Predicted effects of side-chain swaps in an antibody Fv against a glutaredoxin domain-containing protein

The target was a glutaredoxin domain-containing protein from an unclassified Candidatus Peregrinibacteria bacterium; the sequence may be one domain of it.

Target sequence: MHTCLTMPTFDLYCFPHCVDCEMLKEELRRRKIPFSNHDVSSSAAELTSMKVLTEGIVHFPVLVVDKDTEHIRVAAGLEDAKWLL

The binder was an antibody Fv, made of a heavy-chain variable domain (VH) and a light-chain variable domain (VL).

Starting design: VH: EVQLVESGGGLVQPGGSLRLSCAASGFTIGDYRMSWVRQAPGKGLEWVANIGALGGKTYYLDSLKGRFTISRDNAKNSLYLQMNSLRAEDTAVYYCARKGRDPKSGLDPWGQGTLVTVSS VL: DIQMTQSPSSLSASVGDRVTITCRASQGIGRFLAWYQQKPGKAPKLLLYAVDKLGSGVPSRFSGSGSGTDFTLTISSLQPEDFATYYCQQNLELTYTFGQGTKVEIK

Residues are numbered sequentially along each chain as shown. Structures and binding changes alike were computed by a model that scored predicted interfaces; nothing was measured, and whether any design really binds is unknown.

In the starting model, VH covered the target's Glu55 loop, with Arg33 and Lys99 both in salt bridges to Glu55. VH Tyr59 lay against target Glu70 and Ile72, VH Pro103 against Thr54 and Val74, and VH Lys104 paired with Asp80. On the VL side, Phe32 touched target Ala75 and Asp80, Leu92 touched Arg73 and Leu84, Glu93 engaged His71 and Arg73, and Leu94 rested on Ile72. Each mutant below was built on the best design so far.

1. The first mutant carried the swap VL L94Y, in CDR-L3. Versus the starting design, it was predicted to be the stronger binder, and it became the best design so far. Leu94 had only rested on target Ile72. Tyr94 kept that contact and added a hydrogen bond to the backbone of target Leu53, probably because its hydroxyl supplied polarity that leucine lacks.

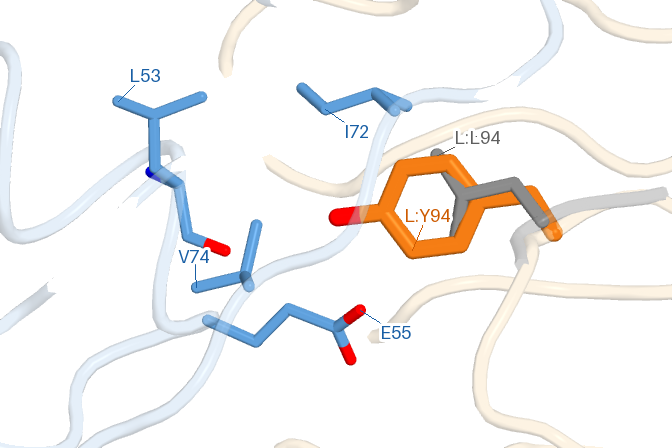
Close-up of VL L94Y, with the old side chain gray, the new one orange, and target residues Leu53, Glu55, Ile72 and Val74 blue. Only one of the repeated predictions is pictured each time, with dashes for its possible hydrogen bonds; a bond that most other predictions lack is treated as absent in the text.

2. The next mutant combined VL F32L, in CDR-L1, with VL Y94Q. All told, it was predicted to bind the target much more weakly, and neither swap was kept. Phe32 had touched target Ala75 and Asp80, and Tyr94 had held Leu53 and Ile72. The model gave no reliable placement for the replacements. Both swaps removed an aromatic ring, which may have mattered, but their effects cannot be separated.

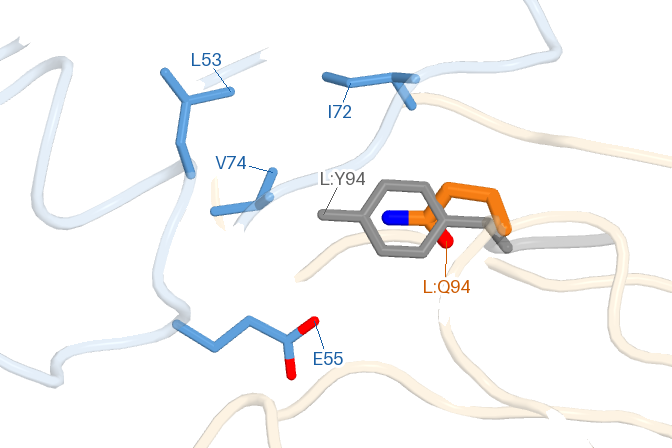
Close-up of VL Y94Q, laid onto the earlier design's pose, with target Leu53, Glu55, Ile72 and Val74.

3. This mutant had one swap, VH Y59K, in CDR-H2. Predicted affinity was greatly diminished versus the best design so far, which stayed unchanged. Tyr59 had lain against target Glu70 and Ile72. Lysine could in principle pair with the acidic Glu70, but no trustworthy interface was modelled. A likely reason is that its charge could not replace the tyrosine ring beside Ile72.

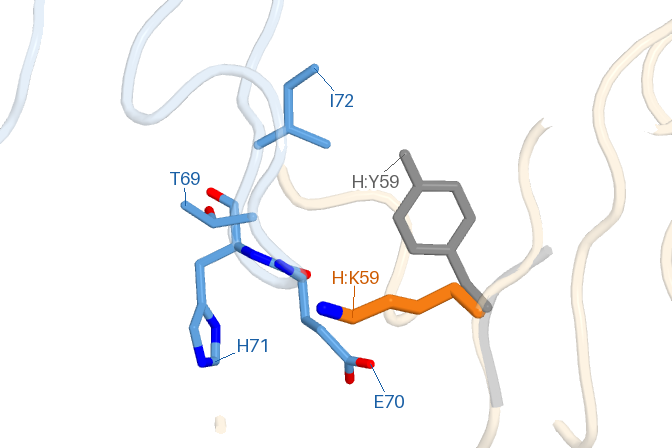
Close-up of VH Y59K, laid onto the earlier design's pose, with target Thr69, Glu70, His71 and Ile72.

4. Two VH swaps came together: L54M in CDR-H2 and K104Y in CDR-H3. The mutant was predicted to bind far less strongly than the best design so far, and was dropped. Met54 moved from target Val52 to Glu55. Tyr104 still touched Asp80 and hydrogen-bonded to it, but the salt bridge from Lys104 was gone, as were those from VH Lys57 to Asp68 and VH Lys99 to Glu55. Lost charge pairing may explain the drop, though the share of each swap is unknown.

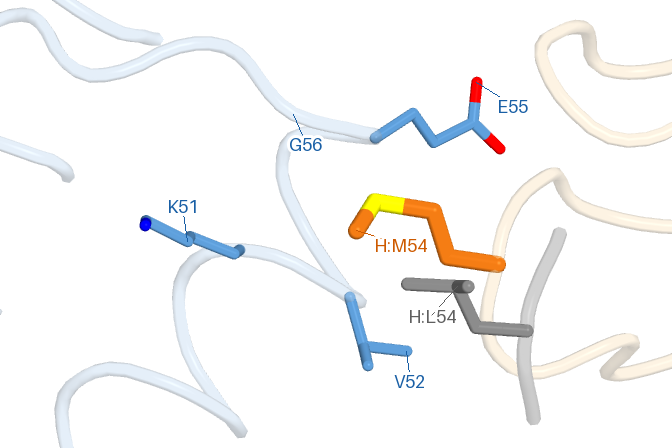
Close-up of VH L54M, with target Lys51, Val52, Glu55 and Gly56.

5. VH R101W, in CDR-H3, was paired with VL Y94F. Versus the best design so far, this mutant was predicted to be a much weaker binder, so Arg101 and Tyr94 remained. Arg101 had made only marginal contact with target Glu55, Gly56 and Ile57. Phe94 kept an aromatic ring but lacked the hydroxyl needed for the bond to the Leu53 backbone, a possible contributor. The modelled contacts were too uncertain to say more.

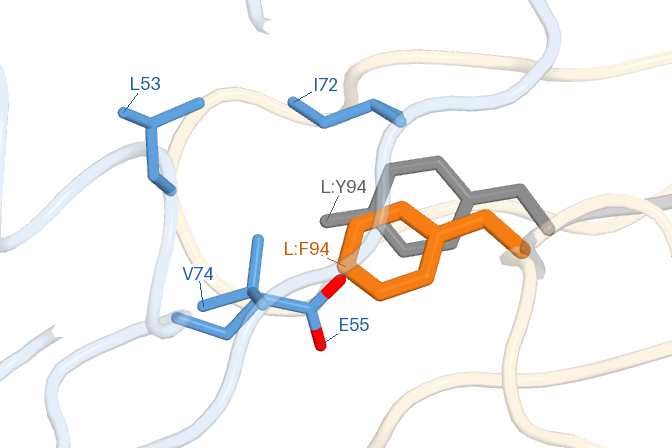
Close-up of VL Y94F, with target Leu53, Glu55, Ile72 and Val74.

6. VH R33H, in CDR-H1, was combined with VH Y59R. All told, the mutant was predicted to bind the target much more weakly, and the best design so far stood. Arg33 had formed a salt bridge with target Glu55, and Tyr59 had covered Glu70 and Ile72. Neither new side chain was placed with confidence. Histidine is a less dependable positive charge than arginine, which may have weakened the hold on Glu55, but Y59R could equally be responsible.

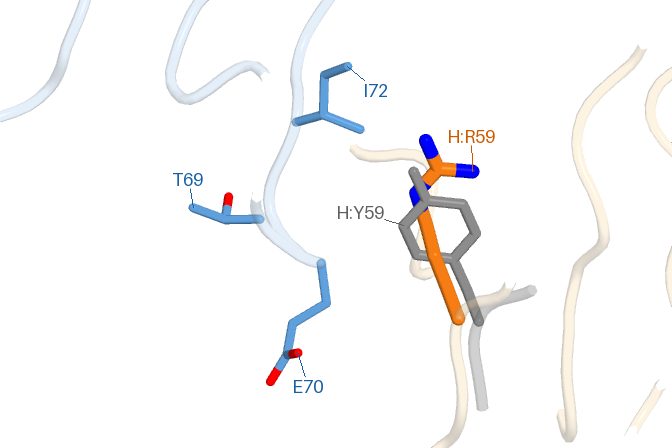
Close-up of VH Y59R, with target Thr69, Glu70 and Ile72.

7. VH R33H appeared again, now with VL L92F in CDR-L3. Predicted affinity was greatly diminished versus the best design so far, and both swaps were discarded. Leu92 had rested on target Arg73, while Arg33 held Glu55. The new contacts could not be read reliably. The weaker charge at position 33 is again a plausible cause, but the larger Phe92 was not tested apart from it.

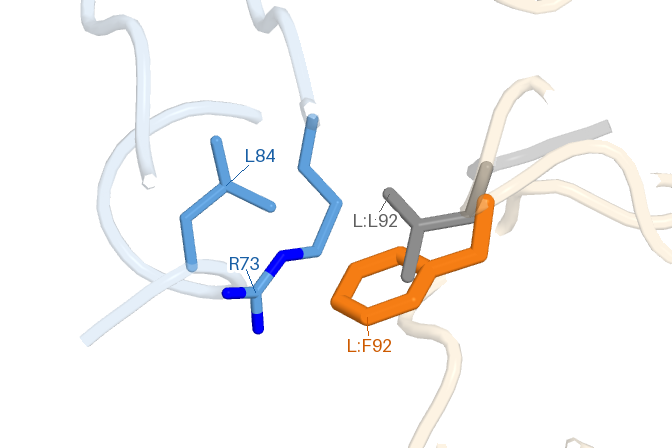
Close-up of VL L92F, with target Arg73 and Leu84.

8. This mutant joined VH L54V to VH P103G. It was predicted to bind more strongly than the best design so far, and both swaps were carried forward. The contacts do not explain this. Leu54 had touched target Val52 and Pro103 had touched Ile57 and Val74, whereas Val54 and Gly103 made no steady contact. The Lys99 salt bridge to Glu55 and the contact of VL Phe32 with Ala75 also disappeared.

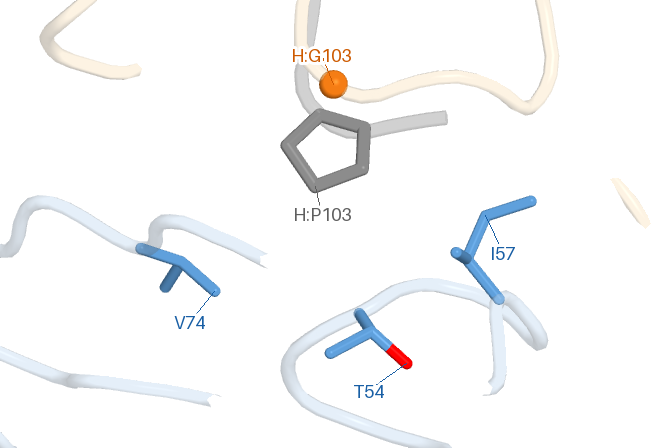
Close-up of VH P103G, with target Thr54, Ile57 and Val74.

9. The single swap here was VH G103L. Versus the best design so far, the mutant was predicted to be the stronger binder, and Leu103 was carried forward. Gly103 had no steady contact; Leu103 reached target Thr54, Val74, Ala75 and Ala76, probably because it offered a nonpolar side chain to a largely nonpolar patch. VH Val54 also gained contact with Val52 and Glu55. The Lys57 salt bridge to Asp68 was lost, as was the unfavorable closeness of VH Asp62 to Glu70.

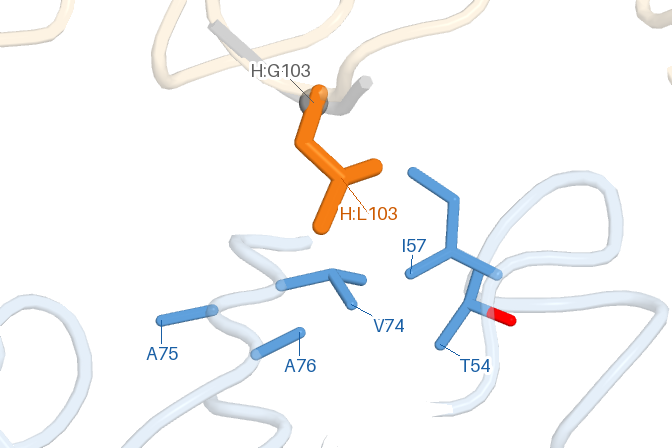
Close-up of VH G103L, with target Thr54, Ile57, Val74, Ala75 and Ala76.

10. VH L103P was combined with VL E93T, in CDR-L3. All told, the mutant was predicted to bind the target much more weakly, and Leu103 and Glu93 were retained. Pro103 touched only target Ile57 and Val74, while Thr93 kept Arg73 but lost His71 and its hydrogen bond. The smaller reach of both side chains may explain the result; neither can be singled out.

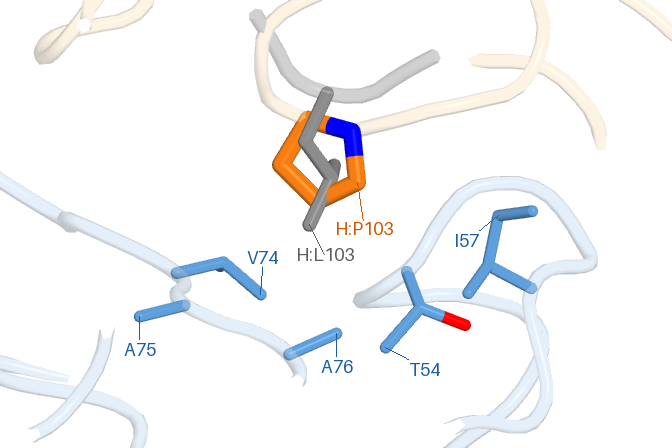
Close-up of VH L103P, with target Thr54, Ile57, Val74, Ala75 and Ala76.

11. VH L103S was tested alone. Predicted affinity was greatly diminished versus the best design so far, and the swap was rejected. Leu103 had covered target Thr54, Val74, Ala75 and Ala76; Ser103 made only slight contact with Ile57 and Asp80. Serine is probably too small and polar for this patch. VH Asp62 also returned to an unfavorable position near the like-charged Glu70.

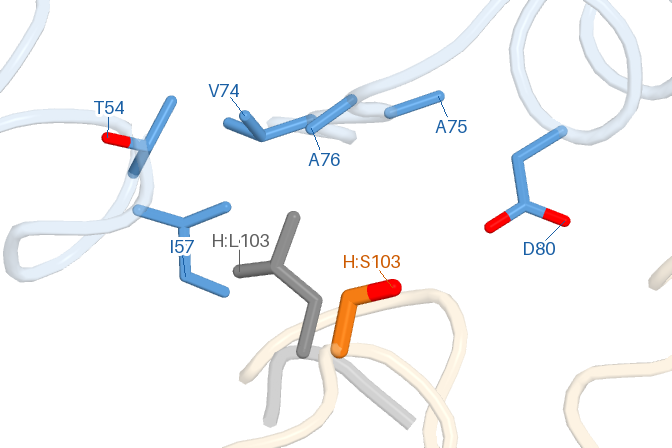
Close-up of VH L103S, with target Thr54, Ile57, Val74, Ala75, Ala76 and Asp80.

12. VL E93S was also tested alone. The mutant was predicted to bind less strongly than the best design so far, so Glu93 stayed. Glu93 had hydrogen-bonded to target His71 and lain against Arg73. Ser93 only grazed Glu70, Ile72 and Arg73, and a new contact from VL Tyr94 to Val74 did not compensate. Losing a negative charge beside Arg73 is a likely reason.

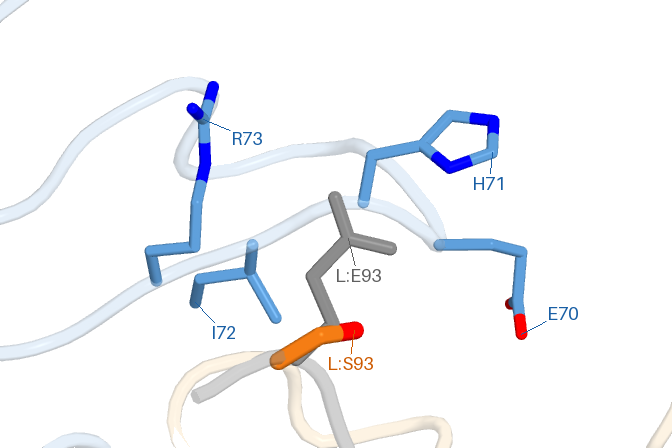
Close-up of VL E93S, with target Glu70, His71, Ile72 and Arg73.

13. VH G52L, in CDR-H2, was joined to VL Y94R. Versus the best design so far, this mutant was predicted to be the stronger binder, and both swaps were carried forward. Gly52 had scarcely met target Glu55; Leu52 rested firmly on it. Arg94 kept both of tyrosine's contacts, the hydrogen bond to the Leu53 backbone and the packing on Ile72. The added contact at position 52 may have helped, but the swaps were not separated.

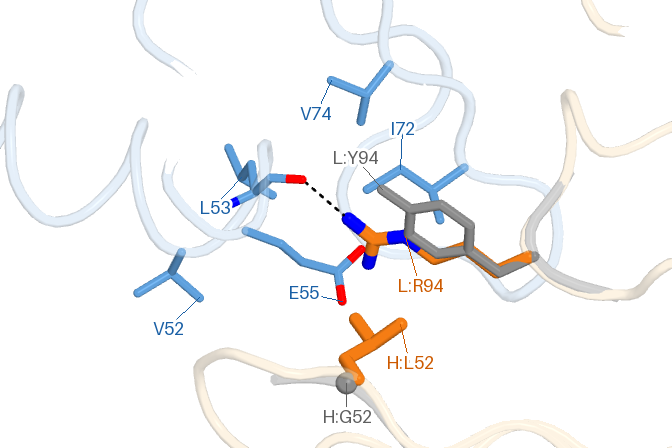
Close-up of VL Y94R and VH G52L, with target Val52, Leu53, Glu55, Ile72 and Val74.

14. The swap VL L92K stood alone. All told, the mutant was predicted to bind the target much more weakly, and Leu92 was kept. Lys92 still touched target Arg73 and Leu84, but it set one positive charge close to another at Arg73. That repulsion is the likely reason. The contact of VL Phe32 with Ala75 was also lost.

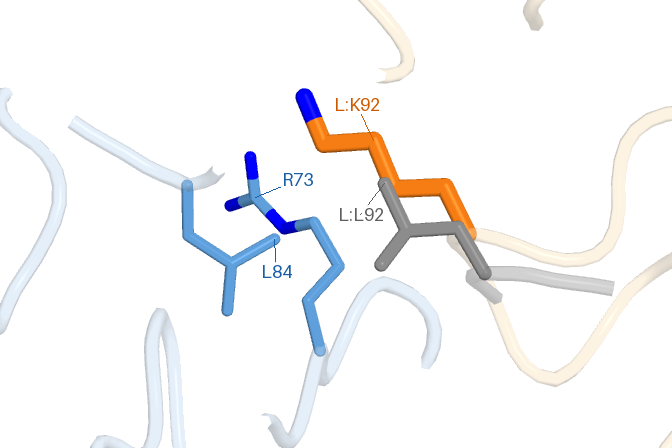
Close-up of VL L92K, with target Arg73 and Leu84.

15. VL F32S was combined with VL R94N. Predicted affinity was diminished versus the best design so far, which was left as it was. Ser32 made no steady contact where Phe32 had met target Ala75 and Asp80. Asn94 barely reached Ile72 and lost the hydrogen bond to the Leu53 backbone. Both replacements were shorter, a plausible shared cause, though the contribution of each is unknown.

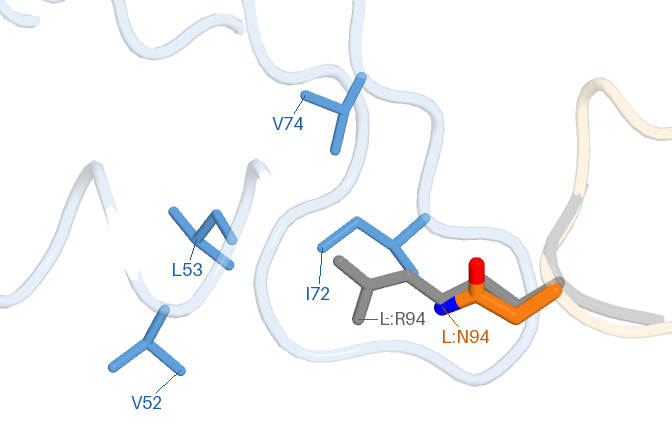
Close-up of VL R94N, with target Val52, Leu53, Ile72 and Val74.

16. VH R33T was paired with VH K104Y. The mutant was predicted to bind far less strongly than the best design so far, and neither swap was adopted. Thr33 kept a hydrogen bond to target Glu55 but not the salt bridge. Tyr104 bonded to Asp80 and the Ala76 backbone, again without a salt bridge, although VL Arg31 now paired with Asp80. VH Leu52, Ala53 and Val54 lost contacts with Glu55. Removing two positive charges facing acidic residues probably contributed.

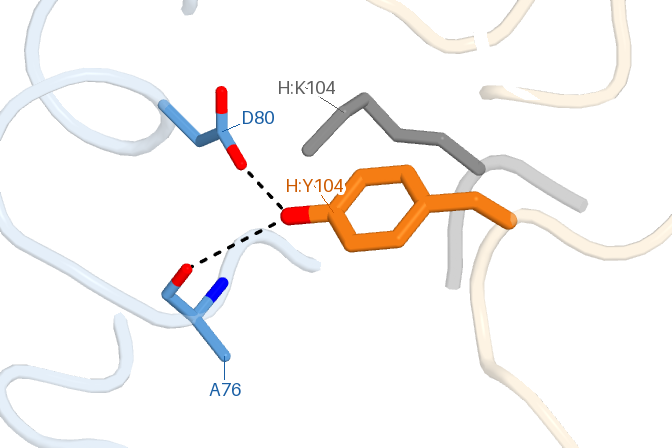
Close-up of VH K104Y, with target Ala76 and Asp80.

17. VH L103Y was a single swap. Versus the best design so far, the mutant was predicted to be the weaker binder, and Leu103 remained. Tyr103 gained hydrogen bonds to target Asp80 and the Ala76 backbone, but gave up Thr54, Ile57 and Val74. VL Phe32 lost Ala75 and Asp80 as well. The bulkier, more polar ring probably suited this patch less well than leucine.

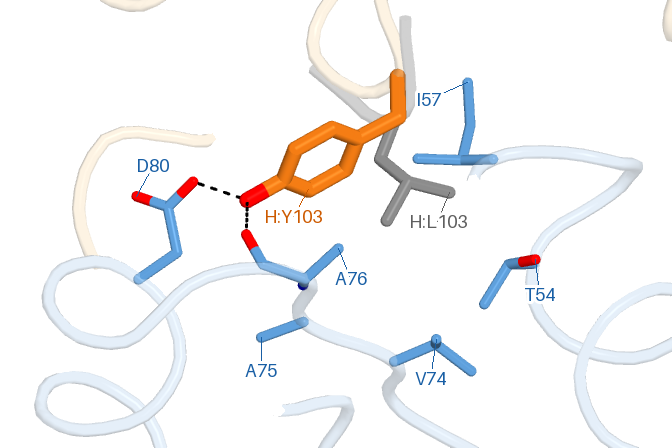
Close-up of VH L103Y, with target Thr54, Ile57, Val74, Ala75, Ala76 and Asp80.

18. VH L103P returned, this time with VL R94G. All told, the mutant was predicted to bind the target much more weakly, and both swaps were set aside. Leu103 had covered target Thr54, Ile57, Val74, Ala75 and Ala76, and Arg94 had held Leu53 and Ile72. No dependable new contacts were modelled. Glycine has no side chain to replace arginine's, a possible factor alongside the proline.

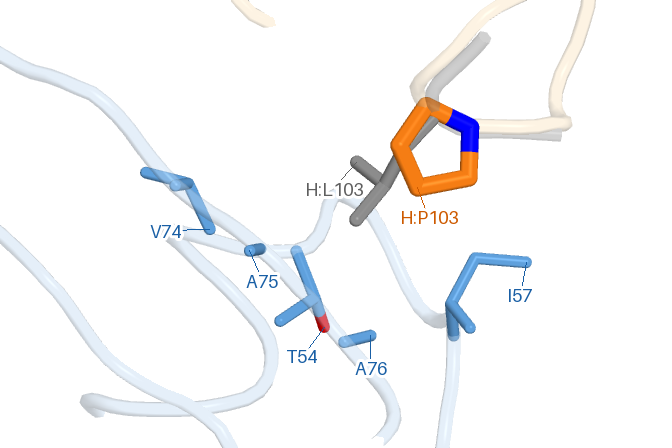
Close-up of VH L103P, with target Thr54, Ile57, Val74, Ala75 and Ala76.

The best design overall was therefore the mutant from paragraph 13, which differs from the start by VH G52L, L54V and P103L and by VL L94R. It was predicted to bind far more strongly than the starting design, through a confidently modelled interface.

Final design: VH: EVQLVESGGGLVQPGGSLRLSCAASGFTIGDYRMSWVRQAPGKGLEWVANILAVGGKTYYLDSLKGRFTISRDNAKNSLYLQMNSLRAEDTAVYYCARKGRDLKSGLDPWGQGTLVTVSS VL: DIQMTQSPSSLSASVGDRVTITCRASQGIGRFLAWYQQKPGKAPKLLLYAVDKLGSGVPSRFSGSGSGTDFTLTISSLQPEDFATYYCQQNLERTYTFGQGTKVEIK

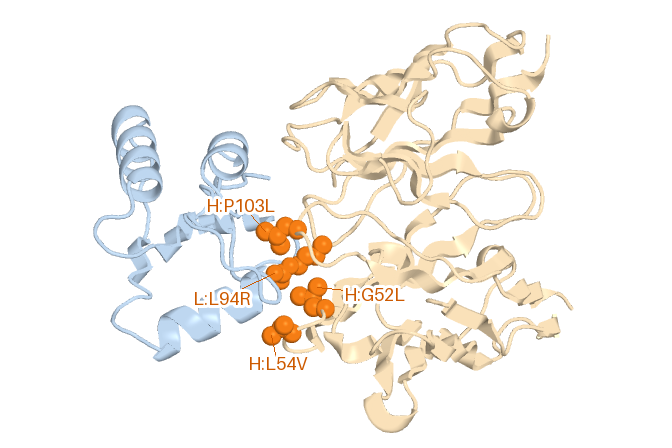
The whole final complex, with the target pale blue, the binder pale orange, and the side chains that differ from the start shown as orange spheres.

What this target wants from a binder, as far as the predictions favor it, is a nonpolar center flanked by matched charges. The clearest position is VH 103, where leucine over Thr54, Ile57, Val74, Ala75 and Ala76 was favored over glycine, serine and tyrosine in single swaps; proline also fared badly, but only alongside other changes. VH 59 should keep its tyrosine near Glu70 and Ile72: lysine failed alone, and arginine failed in company.

Positive charge appears to suit VH 33, facing Glu55, and VH 104, facing Asp80, although every replacement there came with another swap. Not every salt bridge seemed essential, since those of VH Lys99 and Lys57 were lost in mutants predicted to improve. Around Glu55, leucine at VH 52 and valine at VH 54 are reasonable choices, but neither was isolated.

On VL, position 92 favors uncharged leucine, and lysine beside Arg73 should be avoided. Position 93 favors glutamate, which engages His71 and Arg73; serine was worse alone. Position 94 favors a long side chain that both bonds to the Leu53 backbone and covers Ile72: tyrosine improved on leucine by itself, and arginine did well together with VH Leu52. Phenylalanine at VL 32 is best kept, with the caution that its replacements were never tested alone.